Scientist: The target is the ribonuclease VapC from Clostridia, possibly a single domain of it. The site combines a helix with nearby strands and loops, and the binder is a nanobody, numbered sequentially along its chain.

Target: MAFLIDTCVLIDHLTGRLPSDASTWLEQVVTSGMAATSVIVYHELLFGARTEKARAAVEELLQAWSILPVDRQVARRAAEIRRDQAAQGRTLGMADCLIAATAELKGLKVVTANVEDFPSVEVVFPGGPAGGSSR

Starting nanobody: QVQLVESGGGLVQAGGSLRLSCAASGSISSINIMGWYRQAPGKQRELVAAISSDGITNYADSVKGRFTISRDNAKNTVYLQMNSLKPGDTAVYYCNLAMLAGGRGSYYWGQGTQVTVSS

Here is the predicted structure of the unmutated complex.
Amino acid sequence: MAFLIDTCVLIDHLTGRLPSDASTWLEQVVTSGMAATSVIVYHELLFGARTEKARAAVEELLQAWSILPVDRQVARRAAEIRRDQAAQGRTLGMADCLIAATAELKGLKVVTANVEDFPSVEVVFPGGPAGGSSR
Amino acid sequence: QVQLVESGGGLVQAGGSLRLSCAASGSISSINIMGWYRQAPGKQRELVAAISSDGITNYADSVKGRFTISRDNAKNTVYLQMNSLKPGDTAVYYCNLAMLAGGRGSYYWGQGTQVTVSS
Repeated sequence: MAFLIDTCVLIDHLTGRLPSDASTWLEQVVTSGMAATSVIVYHELLFGARTEKARAAVEELLQAWSILPVDRQVARRAAEIRRDQAAQGRTLGMADCLIAATAELKGLKVVTANVEDFPSVEVVFPGGPAGGSSR
Repeated sequence: QVQLVESGGGLVQAGGSLRLSCAASGSISSINIMGWYRQAPGKQRELVAAISSDGITNYADSVKGRFTISRDNAKNTVYLQMNSLKPGDTAVYYCNLAMLAGGRGSYYWGQGTQVTVSS
């Protein structure tokens, strides 16, 4: 596994809002066995899916994915990240810190549209306004 | 524009070894995955092995311990060392490149190289 895929990217992929070349890249990452996500991302996808049909689509999408757990080591590292960023004046949410800690401990790059939410790890921007405006 | 050229296929006896090479020409982004897929007659194309630009590898269960994927980033070349070959490894082997640059994804396939493992 080389990439941890964030919630925003998976939502855009599921709803057809991810640019077609980025969606194709993501599919190849999955096919090559290089994709993972976090149990935090899984929770966010299921919570955002308002119907049983939408939740089933999430389960079908993630059927072949590695869904990485949050254990004691991840939780401890996430608390350190959160504290360190707060000392620098940045208030990060617990979910982002848990995702960042998961990626750091597994040596993964976070694939996200919200690059500013992951200042402590290497991030990959899959599409959209990368240094310019694009919608 | 990227082109992928496979080489190193051929006929080998069971238990033998082959080394495949795939050279990528053109502009290759720093965020990429190169890999080997294979297709036997009457079967769907399946992953054999993949390697990221950072050297992270993944193998199909059927080849673990026998095959080794590696890459030379300076030459944009990926290699597949195939040891302890079995007749069931007989297939056309295809090189694949998936890359992401500036928020744009692209992917490429080679034309394939035949590997035939005789009993």

Colleague: Every structure and outcome we discuss is computed, and none is measured.

Scientist: Binder I51, in CDR2, only grazes target M34. How does I51F alter the interaction?

Colleague: The predicted interaction is diminished. Phenylalanine still only grazes M34, while binder S52 and I56 gain contact with it. These contacts don't explain the loss.

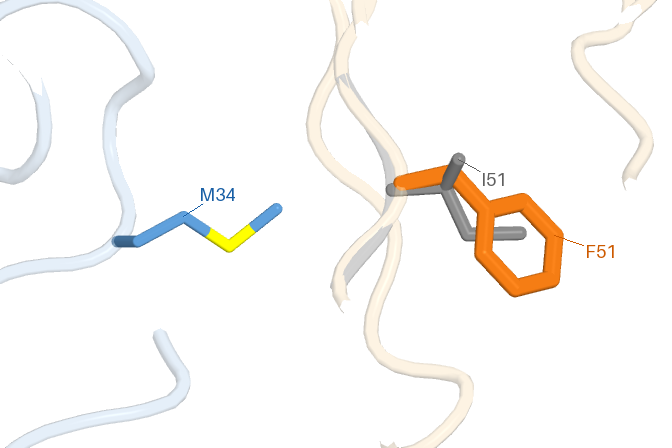
I51F beside target M34, with the old side chain gray, the new one orange and target residues blue. The close-ups each come from a single predicted structure, whose polar contacts are dashed; some don't hold up in repeat predictions, and the text doesn't count them.

Scientist: Binder I33, in CDR1, rests against target F3, V29 and M34. Does I33T help or hurt?

Colleague: It hurts predicted binding badly. Of those partners, threonine keeps only M34. It is probably too small and polar for this hydrophobic patch.

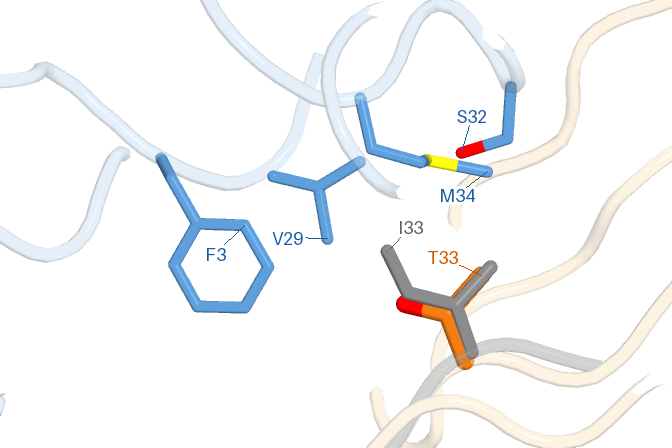
I33T with target F3, V29, S32 and M34.

Scientist: Binder D54 forms a salt bridge with target K109, near the like-charged E122. Binder G103 skims target F125 through G127, and Y107 contacts target T24. Is D54N+G103S+Y107W worse than the working design?

Colleague: Yes, it is predicted to be worse. N54 loses the bridge, S103 meets target G127, and W107 shifts to target Q28. The lost charge pairing may matter, but no edit is isolated.

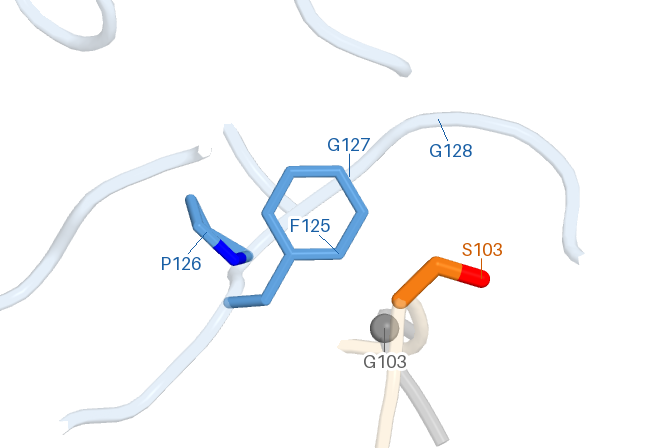
G103S with target F125, P126, G127 and G128.

Scientist: Binder N58 hydrogen-bonds to target S32's backbone and touches G33, while I33 covers the hydrophobic patch and G103 skims the target's F125 loop. Does I33A+N58G+G103M enhance binding?

Colleague: No, it reduces predicted binding, and the pose changes. A33 and G58 hardly reach the target, while M103 contacts target V123 and forms a backbone hydrogen bond with F125. Those gains apparently can't offset the losses.

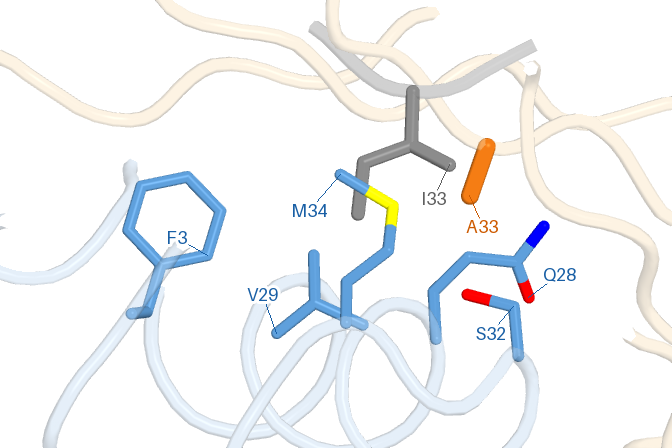
I33A with target F3, Q28, V29, S32 and M34.

Scientist: Binder A101, in CDR3, has no lasting target contact. Is A101S neutral?

Colleague: Yes, neutral in the prediction. Serine finds no steady partner either, which is probably why. The working design is still the starting one.

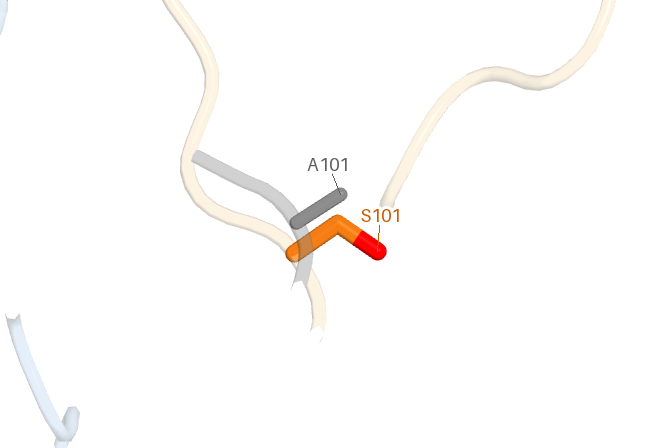
A101S, with no target residue close enough to draw.

Scientist: Binder A50, in CDR2, sits against target S32. Which direction does affinity move with A50Y?

Colleague: Predicted affinity moves sharply downward. No reliable pose emerges, so there are no new contacts to read. The ring may simply not fit where a methyl group does.

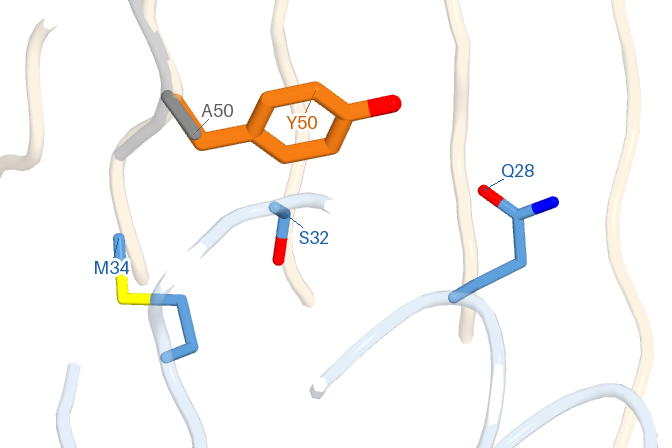
A50Y with target Q28, S32 and M34.

Scientist: Binder S52, in CDR2, brushes target A2 and M34. How does S52D alter the interaction?

Colleague: It leaves the predicted interaction essentially unaltered and isn't kept. Aspartate contacts target A2 and forms a salt bridge with K109, but binder A50 loses target S32 and binder I56 loses target M1. The changes may cancel.

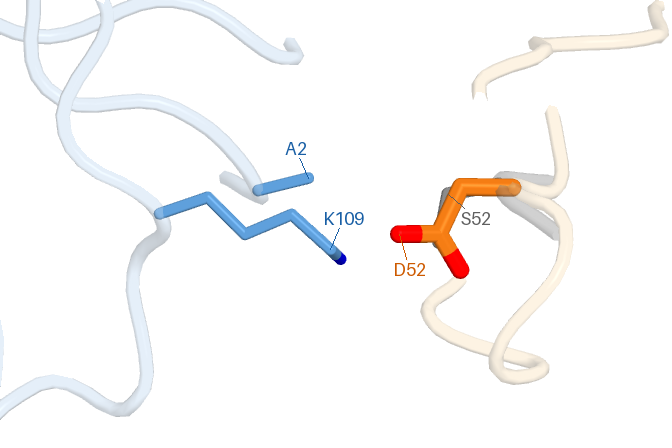
S52D with target A2 and K109.

Scientist: Binder Y107, in CDR3, lies against target T24. Does Y107K help or hurt?

Colleague: It helps predicted binding and enters the working design. Lysine contacts both T24 and Q28 on the target helix, and binder Y37 and N96 gain hydrogen bonds to Q28. Replacing the bulky ring may let these polar groups settle around the glutamine's amide.

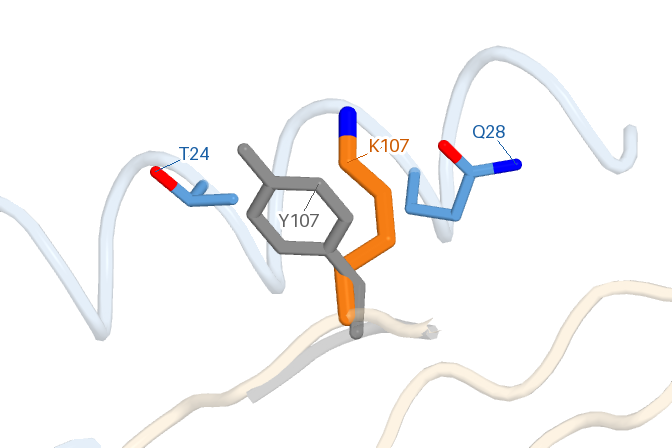
Y107K with target T24 and Q28.

Scientist: Binder I33 still touches target F3, V29 and M34. Is the I33L variant worse than the new working design?

Colleague: Yes, its modelled binding is worse. Leucine keeps V29 and M34 and adds target S32, but loses F3. The two side chains are equal in size, so branching may matter.

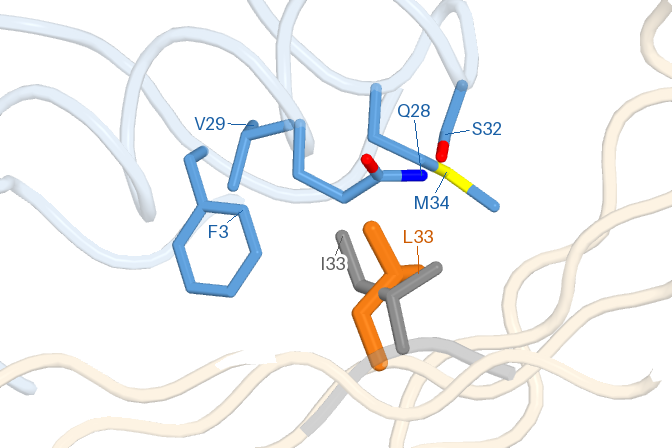
I33L with target F3, Q28, V29, S32 and M34.

Scientist: Binder I56 contacts target A2, G105 grazes target D21, A22 and W25, and K107 meets target T24 and Q28. Does I56V+G105R+K107V enhance binding?

Colleague: Yes, it enhances predicted binding, and all three edits carry forward. V56 contacts target M1, R105 has no steady partner, and V107 keeps T24 and Q28, so lysine's charge seems dispensable there. Binder L100 gains target A22, and binder S106 touches target W25 and hydrogen-bonds to D21's backbone, although binder R104 loses its salt bridge with D21. CDR3 may fit the helix better, but no single edit can take the credit.

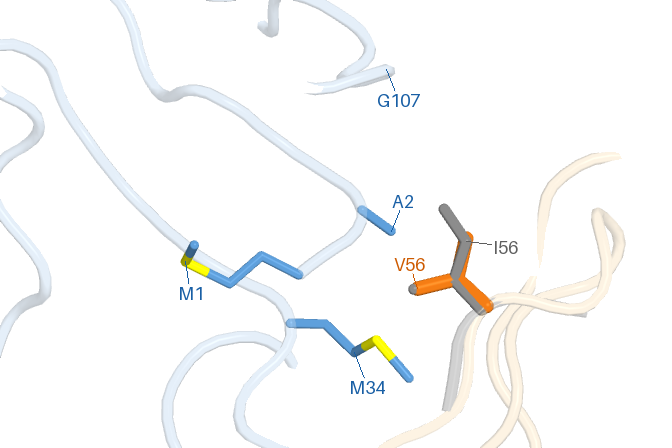
I56V with target M1, A2, M34 and G107.

Scientist: Binder I31, in CDR1, leans on target F3 and K109. Is I31V neutral?

Colleague: Yes, it is computed to be neutral and isn't kept. Valine holds both contacts, suggesting that isoleucine's extra carbon adds little.

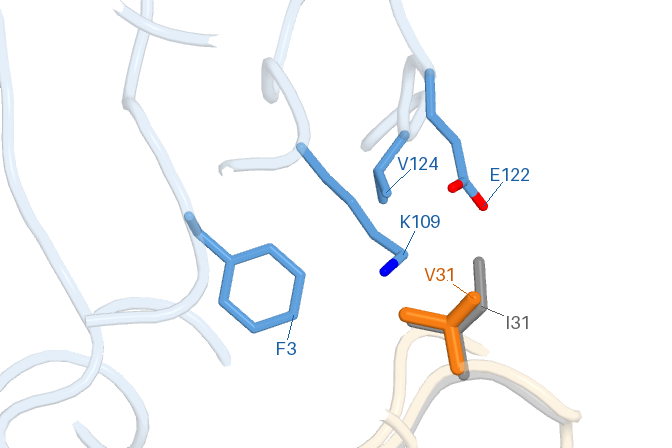
I31V with target F3, K109, E122 and V124.

Scientist: Binder I33 covers the hydrophobic patch, N96 touches and hydrogen-bonds to target Q28, and R104 brushes target D21. Which way does affinity move with I33V+N96K+R104T?

Colleague: Steeply downward, in the prediction. V33 retains only target M34, K96 keeps just a hydrogen bond to Q28, and T104 still brushes D21. Binder Y37 loses its bond to Q28, A98 its contact there, and I31 its contact with target K109. Loosening both the patch and the Q28 contacts could explain it, though the edits can't be separated.

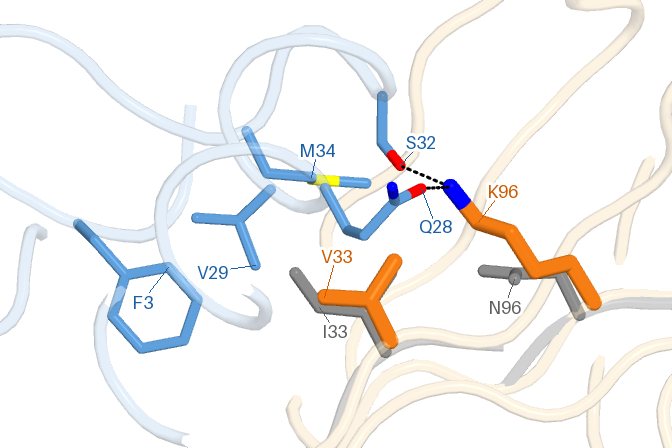
I33V and N96K with target F3, Q28, V29, S32 and M34.

Scientist: Binder A98, in CDR3, nestles against target Q28. How does A98L alter the interaction?

Colleague: The modelled interaction is greatly diminished. Leucine reaches target Q28 and V29, and binder W109 gains Q28, but binder N96 loses its hold on that residue. Binder L100 trades target A22 for V124. The added bulk probably disrupts the fit around Q28.

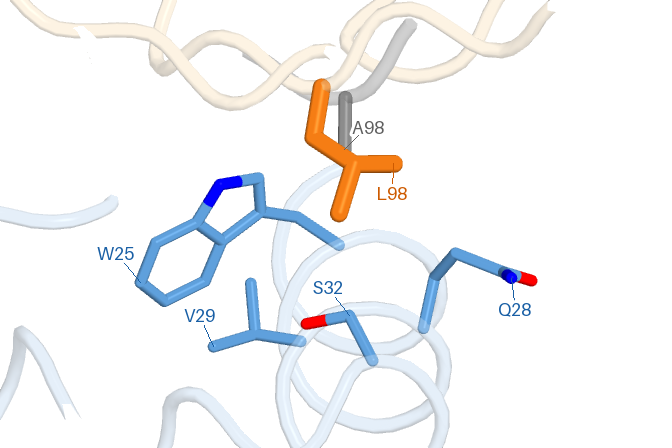
A98L with target W25, Q28, V29 and S32.

Scientist: Binder T57, in CDR2, scarcely reaches target M34. Does T57I help or hurt?

Colleague: Neither, by the prediction, so the working design stands. Binder I31 picks up target A130, but I57 stays marginal to M34, probably too peripheral to matter.

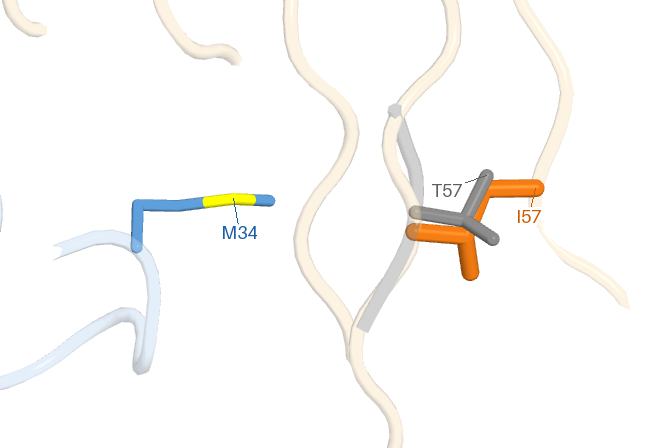
T57I with target M34.

Scientist: Binder I33 sits on the hydrophobic patch, I51 grazes target M34, and L100 contacts target A22, W25 and P126. Is I33S+I51A+L100F worse than the working design?

Colleague: Yes, it is predicted to be far worse, with no dependable pose. A small polar residue at binder position 33 is a plausible cause, as with threonine, but the other edits may contribute.

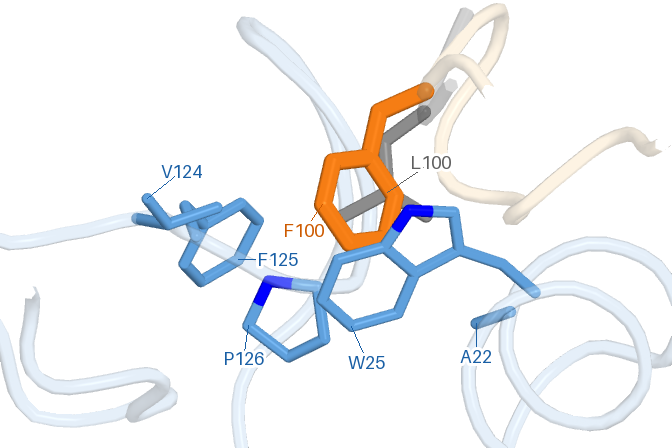
L100F laid onto the earlier design's pose, with target A22, W25, V124, F125 and P126.

Scientist: Binder A50 meets target S32, N96 bonds to target Q28, and L100 lies against target A22, W25 and P126. Does A50P+N96T+L100Y enhance binding?

Colleague: No, it greatly reduces expected binding, and the nanobody can't be placed with confidence. Proline might distort the backbone, threonine might miss Q28, or tyrosine might crowd W25. There are no contacts to decide among these.

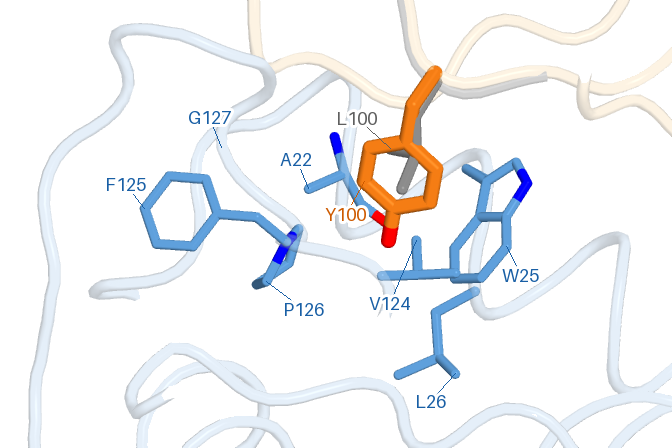
L100Y laid onto the earlier design's pose, with target residues including A22, W25 and P126.

Scientist: In the current working design, binder I33 contacts target F3, V29 and M34. Is I33L neutral here?

Colleague: Yes, here it is predicted to be neutral, and it isn't kept. Leucine again holds V29 and M34 and loses F3. Since the same edit hurts in the earlier design, its cost may depend on the surrounding sequence, though the contacts don't show why.

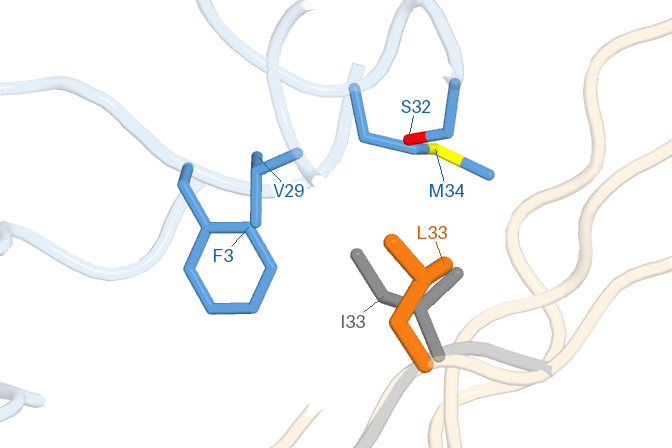
I33L with target F3, V29, S32 and M34.

Scientist: Which design is best overall?

Colleague: The one carrying I56V+G105R+Y107V relative to the start. It is predicted to bind far better than the starting nanobody, with a confidently modelled interface.

Final nanobody: QVQLVESGGGLVQAGGSLRLSCAASGSISSINIMGWYRQAPGKQRELVAAISSDGVTNYADSVKGRFTISRDNAKNTVYLQMNSLKPGDTAVYYCNLAMLAGGRRSVYWGQGTQVTVSS

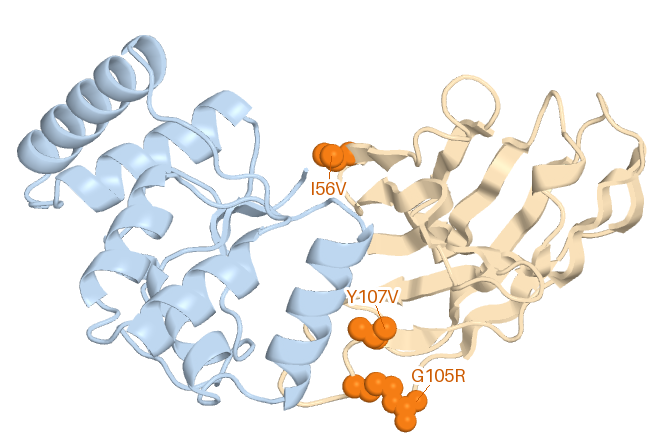
The final complex, with the target pale blue, the binder pale orange and side chains that differ from the start as orange spheres.

Scientist: What does this target want from a binder?

Colleague: The predictions favor hydrophobic cover for target F3, V29 and M34, most reliably from isoleucine at binder position 33, with isoleucine or valine at 31. Around target Q28 they favor hydrogen bonds from binder Y37 and N96, a small alanine at 98, and valine or lysine over an aromatic ring at 107.

The favored design also sets binder L100 and S106 against target W25, A50 and N58 against target S32, and the acidic D54 opposite target K109, although edits at 54, 58 and 100 appear only in combinations and 106 is never varied.

The predictions argue against smaller or polar residues at binder position 33 and against bulk at 50, 51 or 98, even when a larger side chain brings new contacts.